# A helical minibinder against an HTH Crp-type protein

The target, an HTH Crp-type domain-containing protein from Comamonadaceae: MTLTPCAFFSTASTPALQFAASHMNLLHMRRREVLHPGAQPGQPFAGLGVVLQGGLQAIDLTLDGKEVGLMNVGPHEPFGHTLLLAERPIELTWVASSNPTTAAVMERDKALQLLAFPEMMAMVARLNGQQVNDLLGWQKVQAIHPVSARVCAWLLRQSHKDSVLRLPTHAEMAWKLNTTRESVTRVLQKLLTEGVLRRDGDDWHMVSPSTLEEMARGEDR

The starting binder, 87 residues long: SRFISRIIKILILLIESLEKFLEFAEKVKQENGEVSPEASKTFAQALLELAKELRDSVNVSDPEKEILDLIIEMVEPLIEKIEEKKK

In silico complex, binder last:
Amino acid sequence: MTLTPCAFFSTASTPALQFAASHMNLLHMRRREVLHPGAQPGQPFAGLGVVLQGGLQAIDLTLDGKEVGLMNVGPHEPFGHTLLLAERPIELTWVASSNPTTAAVMERDKALQLLAFPEMMAMVARLNGQQVNDLLGWQKVQAIHPVSARVCAWLLRQSHKDSVLRLPTHAEMAWKLNTTRESVTRVLQKLLTEGVLRRDGDDWHMVSPSTLEEMARGEDR
Amino acid sequence: SRFISRIIKILILLIESLEKFLEFAEKVKQENGEVSPEASKTFAQALLELAKELRDSVNVSDPEKEILDLIIEMVEPLIEKIEEKKK
Repeated sequence: MTLTPCAFFSTASTPALQFAASHMNLLHMRRREVLHPGAQPGQPFAGLGVVLQGGLQAIDLTLDGKEVGLMNVGPHEPFGHTLLLAERPIELTWVASSNPTTAAVMERDKALQLLAFPEMMAMVARLNGQQVNDLLGWQKVQAIHPVSARVCAWLLRQSHKDSVLRLPTHAEMAWKLNTTRESVTRVLQKLLTEGVLRRDGDDWHMVSPSTLEEMARGEDR
Repeated sequence: SRFISRIIKILILLIESLEKFLEFAEKVKQENGEVSPEASKTFAQALLELAKELRDSVNVSDPEKEILDLIIEMVEPLIEKIEEKKK
């Protein structure tokens, strides 16, 4: 088990890495398997983990599954860290999104001992700040009044590097953007027709980021 | 709305996490160690901005506004404390 490629451990001291390696357990999953950290299936995960291979998707027990796409965890990324310090963490169910998926996990009590290393505590605070900034970005998109501009702004926030977008269903987008499925479909169709977006199967490509930015600011074309 | 209520719940838990982080950072400092204040500053500033954005949203209820005002009053002193230490 090699933890050094994982971003969560990128600043870890040697003692912190040794502690983590000694207290993490490997889990092997097939696509669609629910992560079970112990012998009791169905219990929510309340510890700390990192994905070593494959991926995980979060299912919030208080959500109708419509926000699963916002909690994707890929190789070398952490999960469970966000509310580790909170007295009562939010119940999340993690599902393997590919086959195989391998994760290293530790129970909450050991994860809290890991945070006694100052650099690990600082990493949790840094990642929590990044996650709050992501939520702030989402809230700012919801404040955009015209639906077409709101959809465009949201699409821009889904892009990390390149122009490839993986979009949830139109119904899920409508939920996130406080609008109707029909409105989302109409805007996406317009963007396809005008050549601002292009679709290859399930992958969406941002052909004209500058046009999308203009539309996000409410500049009709 | 369910989105705002859910985010408020998460925000309260994240403020608890920030407070515990600051307690830990002070303990490390007393033992002649150091934890970078930049992570806590970024975390606290993001919390404050999110609370203000939610409070000013069109979908927020009056009880939610009251909770968010309390959250802002809790976070602002933490930011000032962090900034004073940095000089």

The binder's first two helices lay along a target helical stretch from Pro118 to Gln142, rich in nonpolar side chains. Its first helix also reached the target loops around Leu63 and Leu85. All structures and effects on binding were computed, not measured.

## The central helix and neighboring loop

Trial 1 changed binder leucine 13 to valine and alanine 39 to tyrosine, and predicted affinity fell sharply. Valine kept leucine's contacts with target Leu83, Ala86 and Ile90, while tyrosine traded target Ala125 for Ala122. Binder Leu14 and Phe43 each lost a partner, but these modest rearrangements did not explain so large a fall.

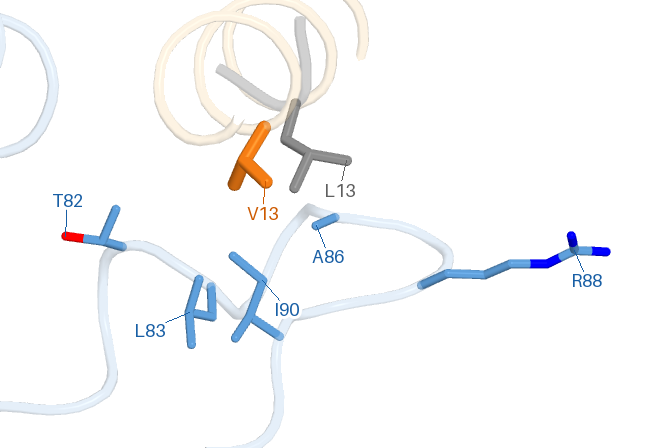
Leucine 13 to valine near target Leu83, Ala86 and Ile90, with the old side chain gray, the new one orange and target residues blue. Dashes in these pictures mark polar contacts in a single prediction; the description keeps to bonds found in a majority of the models.

Trial 2 paired valine 35 to leucine with alanine 39 to tyrosine, leaving predicted affinity about level. Leucine firmed up a marginal contact with target Pro118, and tyrosine added target Ala122 to Ala125 and Arg126. This tolerance of tyrosine cast suspicion on valine 13 in trial 1. The starting design remained the running best.

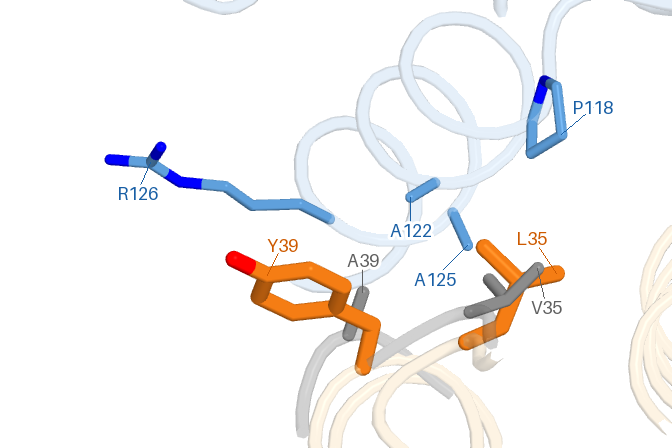
Alanine 39 to tyrosine and valine 35 to leucine beside target Pro118, Ala122, Ala125 and Arg126.

In trial 3, leucine 14 to lysine and serine 36 to isoleucine gave a design predicted to bind more tightly. Position 14 left target Thr82 and Leu83 to hydrogen-bond with Asn128 and Gln131 and rest against Val132. Lysine plausibly suited this spot by offering both a hydrocarbon stem and a donor for amide oxygens. Isoleucine covered target Pro118, Met121 and Ala122, where serine had made no lasting contact. Either could have helped, and both entered the running best.

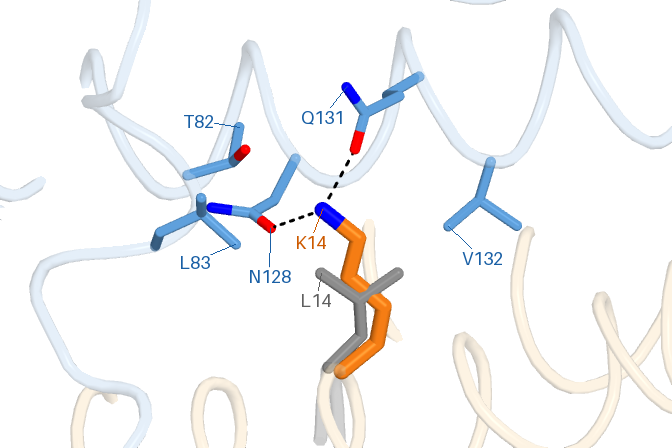
Leucine 14 to lysine among target Thr82, Leu83, Asn128, Gln131 and Val132.

Trial 4 combined glutamate 16 to aspartate, phenylalanine 24 to lysine and glutamate 53 to glycine, and was predicted to bind far more weakly. Aspartate hydrogen-bonded to the backbone of target Glu87 but remained near its like charge. Lysine kept target Met121 and lost Ala116, while glycine gave up Leu136 and Lys140. Lost packing and glycine's poor helix-forming tendency may both have mattered.

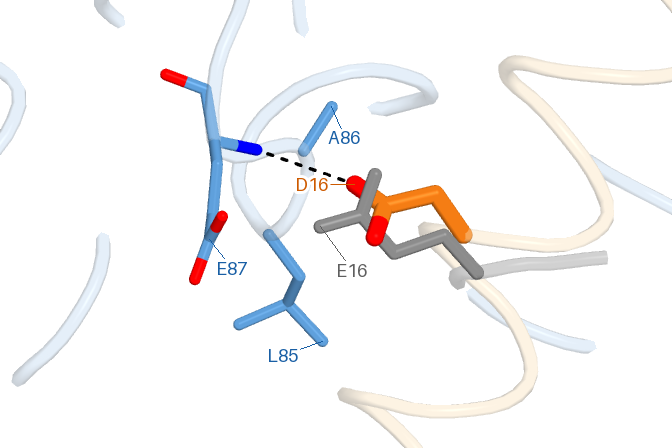
Glutamate 16 to aspartate beside target Leu85, Ala86 and Glu87.

Trial 5 made alanine 39 to tyrosine alongside glutamate 49 to glutamine, and predicted affinity rose. The ring added target Ala125 to alanine's contacts with Ala122 and Arg126. Glutamine lay against target Leu136 as glutamate had, but without a charge. Tyrosine had brought no gain earlier, so its partner or the altered background may have contributed. Both substitutions were carried forward.

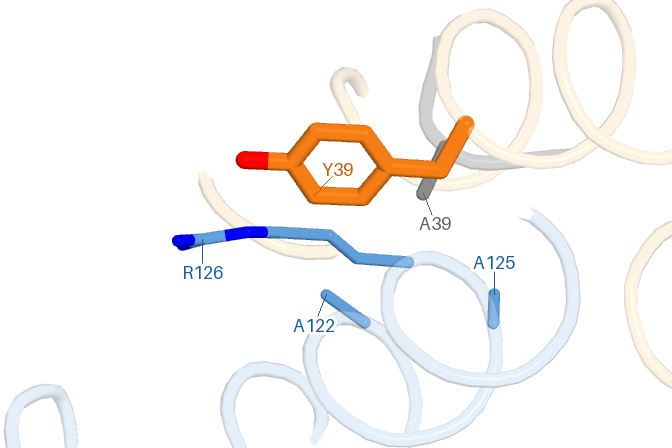
Alanine 39 to tyrosine against target Ala122, Ala125 and Arg126.

## The binder's first helix and its surroundings

Trial 6 introduced arginine 6 to tyrosine, phenylalanine 21 to isoleucine and glycine 33 to arginine, a set expected to enhance affinity. Tyrosine replaced a salt bridge to target Asp60 with a hydrogen bond and added packing against Leu63 and Leu70, a plausible fit for a mixed polar and greasy surface. Isoleucine retained target Leu85, Met121 and Ala125 but released Val124 and Asn128. Arginine 33 found no stable partner. The three joined the running best with their separate effects unresolved.

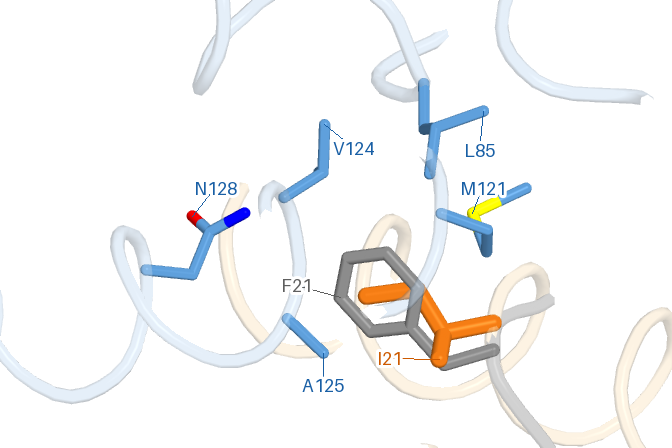
Phenylalanine 21 to isoleucine among target Leu85, Met121, Val124, Ala125 and Asn128.

With isoleucine 10 to arginine and asparagine 32 to glutamine, trial 7 was predicted to bind much more weakly. The original residues had touched target Leu135 and Pro118, respectively. The variant could not be placed reliably, so its contacts offered no explanation.

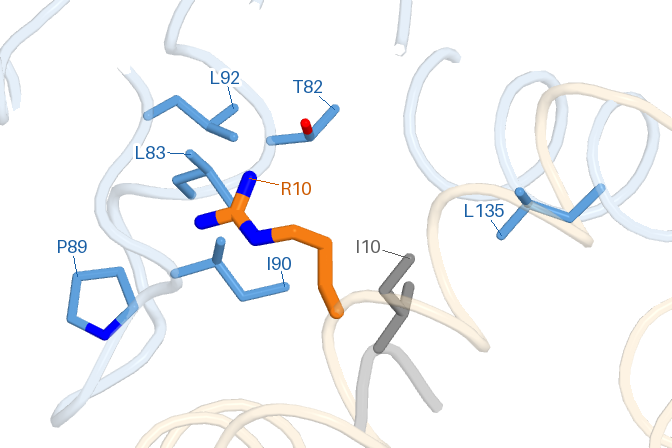
Isoleucine 10 to arginine near target Ile90 and Leu135, with the variant superimposed on the earlier pose.

Trial 8 changed phenylalanine 3 to methionine, lysine 9 to glutamate and isoleucine 10 to arginine, with little effect on predicted affinity. Methionine held target Trp138 and Gln142 but lost Gln139. Position 9 let go of target Ile90, which arginine took up in place of Leu135. Arginine could thus be accommodated, although the running best stood.

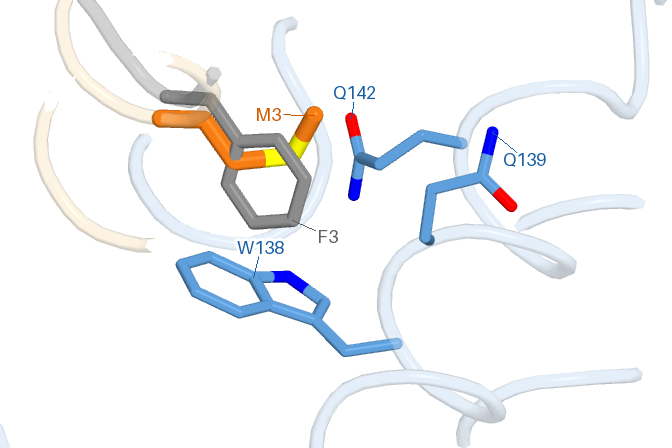
Phenylalanine 3 to methionine beside target Trp138, Gln139 and Gln142.

In trial 9, isoleucine 10 to arginine came with serine 57 to lysine, and predicted affinity fell steeply. Isoleucine had met target Leu135, whereas serine had only grazed Gln139. No dependable binding arrangement emerged, leaving the cause open.

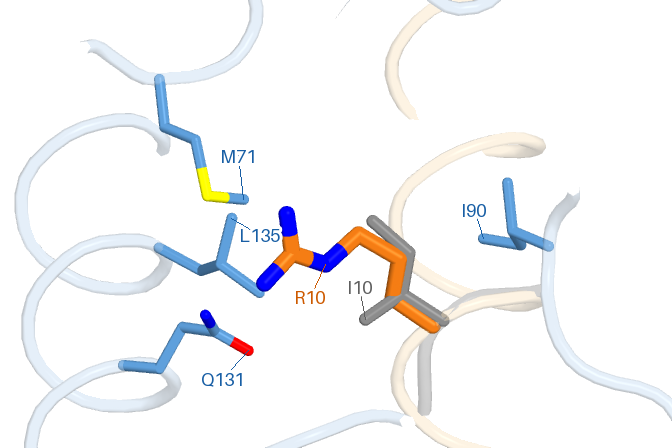
Isoleucine 10 to arginine near target Met71, Ile90, Gln131 and Leu135, with the variant overlaid on the earlier pose.

Lysine 9 to alanine and phenylalanine 43 to leucine, in trial 10, were expected to reduce affinity greatly. Lysine had rested on target Ile90, and phenylalanine on Asn128, Gly129 and Val132. The new placement was uncertain. Since position 9 had lost its contact harmlessly in trial 8, the likelier cause was removing a broad ring from the flat surface around target Gly129.

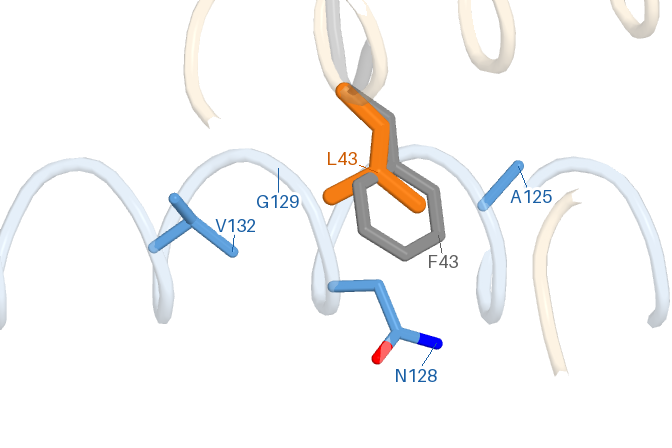
Phenylalanine 43 to leucine by target Asn128, Gly129 and Val132, with the variant set onto the earlier pose.

Trial 11 combined isoleucine 10 to arginine, leucine 13 to valine and aspartate 69 to glutamine, and was predicted to bind far more weakly. The binder shifted, position 10 losing target Leu135 and position 13 losing Ala86, Pro89 and Ile90. Position 69, in the third helix, made no steady contact in either form. Valine's short, branched side chain was again suspect, though never tested alone.

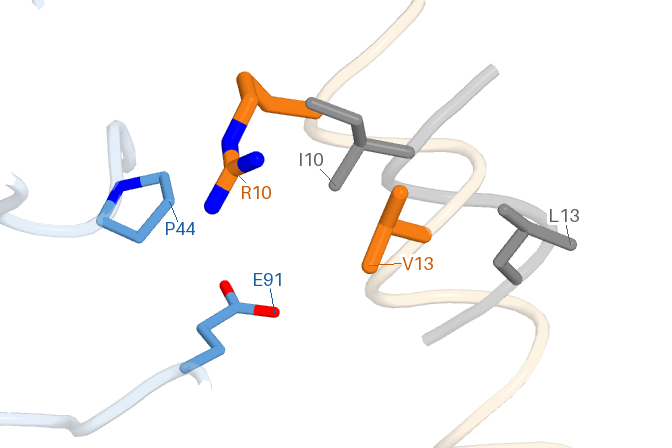
Isoleucine 10 to arginine and leucine 13 to valine near target Pro44 and Glu91, with the old binder superimposed on the new pose.

## Along the target helix and its flanks

Predicted affinity hardly moved in trial 12, which made arginine 2 to asparagine, phenylalanine 24 to valine and alanine 46 to histidine. Asparagine exchanged an approach to positively charged target Lys66 for a hydrogen bond to Asp64. Histidine kept target Val132, touched Asn133 and hydrogen-bonded to the Gly129 backbone. Valine, however, lost target Ala116 and Pro118, and binder Lys20 lost its salt bridge to target Glu87. Gains and losses may have cancelled, and the set was not kept.

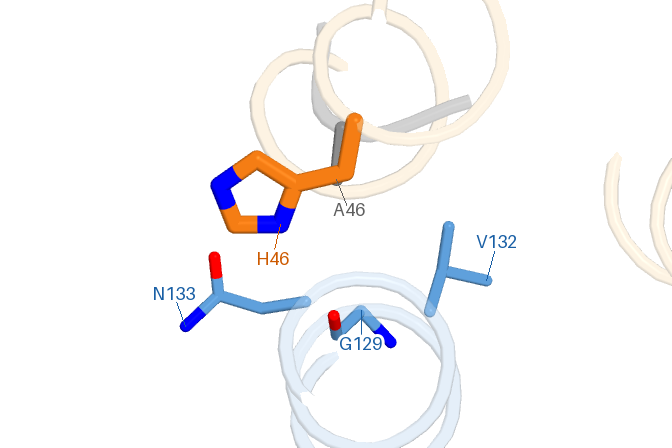
Alanine 46 to histidine beside target Gly129, Val132 and Asn133.

Trial 13, glutamate 19 to threonine with asparagine 32 to glutamine, also left predicted affinity essentially unchanged and was set aside. Position 19 stayed clear of the target, and glutamine preserved the loop's contact with target Pro118. Glutamine 32 alone therefore seemed an unlikely explanation for trial 7.

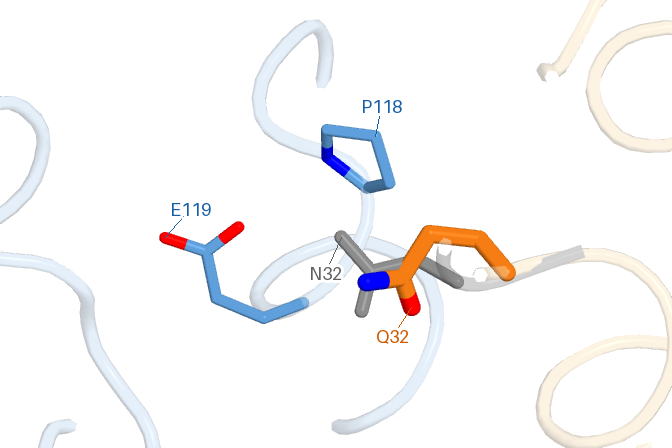
Asparagine 32 to glutamine near target Pro118 and Glu119.

Trial 14 tested valine 28 to methionine, tyrosine 39 to tryptophan and alanine 46 to phenylalanine, and was predicted to bind about as tightly as the running best. Methionine stayed on target Pro118, tryptophan kept Ala125 and Arg126 but lost Ala122, and phenylalanine added Gly129 and Asn133 to Val132. The extra bulk brought no net benefit and was not retained.

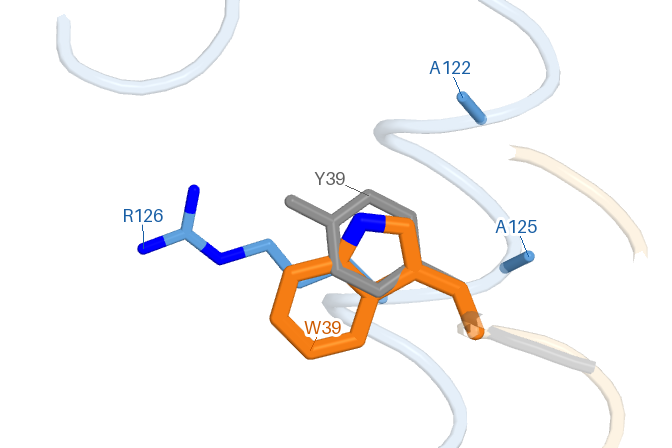
Tyrosine 39 to tryptophan against target Ala122, Ala125 and Arg126.

## The loop-facing surface and its supports

In trial 15, phenylalanine 3 to methionine and leucine 13 to glutamine made no appreciable difference to predicted affinity. Methionine kept target Trp138 and exchanged Gln139 and Gln142 for Trp175. Glutamine maintained packing on target Ala86 and Pro89 and hydrogen-bonded to the Ile90 backbone, suggesting that reach mattered more here than strict hydrophobicity. Neither was adopted.

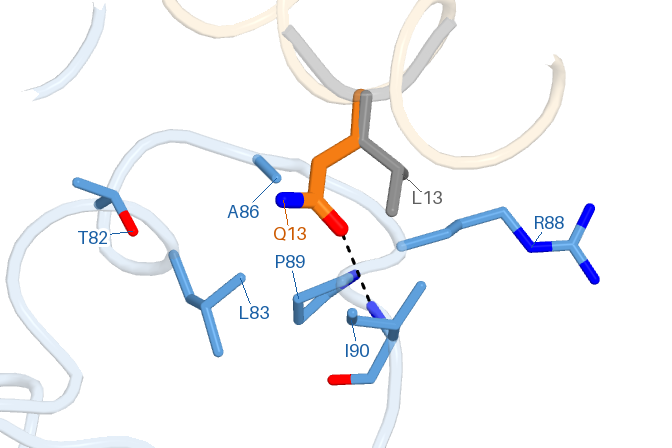
Leucine 13 to glutamine beside target Ala86, Pro89 and Ile90.

Trial 16 joined isoleucine 10 to arginine with glutamate 19 to threonine, and predicted affinity held steady, as did the running best. Arginine preserved the contact with target Leu135 and hydrogen-bonded to Gln131, while position 19 remained unengaged. Arginine's effect apparently depended on the accompanying substitutions, in ways the contacts did not clarify.

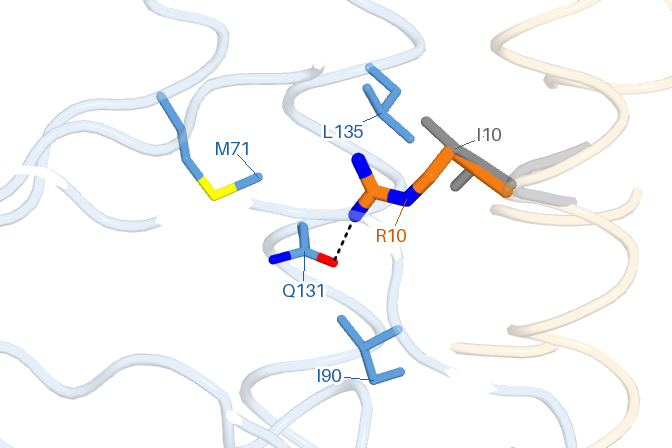
Isoleucine 10 to arginine among target Met71, Ile90, Gln131 and Leu135.

Tyrosine 6 to tryptophan and tyrosine 39 to aspartate, in trial 17, were expected to reduce affinity severely. The variant had no trustworthy placement. Tryptophan lacked the hydroxyl available to target Asp60, and aspartate put a charge where a ring had covered target Ala122 and Ala125. Either could have been responsible.

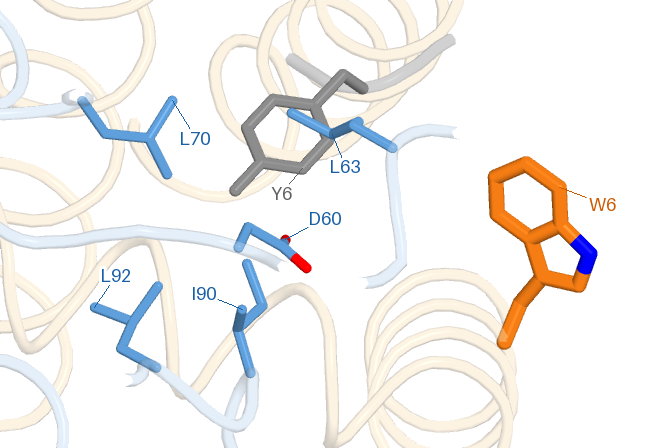
Tyrosine 6 to tryptophan near target Asp60, Leu63 and Leu70, with the variant overlaid on the earlier pose.

Trial 18 changed isoleucine 21 to valine and tyrosine 39 to glutamine, and predicted affinity fell markedly. The binder moved, position 21 losing target Leu85, Met121 and Ala125, and position 39 losing Ala122, Ala125 and Arg126. Reduced nonpolar coverage around their shared partner, Ala125, was a plausible cause.

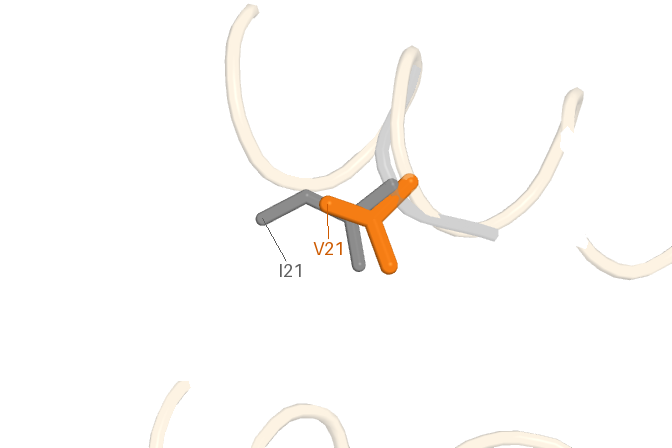
Isoleucine 21 to valine, with the old binder superimposed on the new pose and no target residue near enough to draw.

## What the target favored

The best design came from trial 6 and carried the substitutions of trials 3, 5 and 6. It had a confidently modelled interface and was predicted to bind far more tightly than the starting binder.

Its sequence: SRFISYIIKILILKIESLEKILEFAEKVKQENREVIPEYSKTFAQALLQLAKELRDSVNVSDPEKEILDLIIEMVEPLIEKIEEKKK

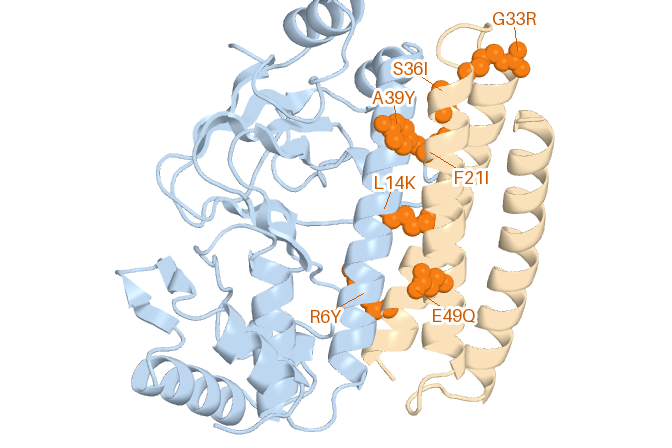
The final complex, with the target pale blue, the binder pale orange and side chains that differ from the start as orange spheres.

The predictions favored nonpolar coverage of the target helix, supplied by binder Ile21, Phe24, Ile36, Tyr39, Phe43 and Leu50. They also favored side chains combining packing with hydrogen bonding: binder Lys14 at target Asn128 and Gln131, and binder Tyr6 at target Asp60. Binder position 13 accepted leucine or glutamine, position 3 phenylalanine or methionine, and position 46 small or aromatic residues.

Although substitutions were never tested singly, the predictions argued against valine at binder positions 13 or 21, aspartate or glutamine at 39, loss of the ring at 43, and the combination of lysine at 24 with glycine at 53. At position 10, they made isoleucine a more dependable choice than arginine.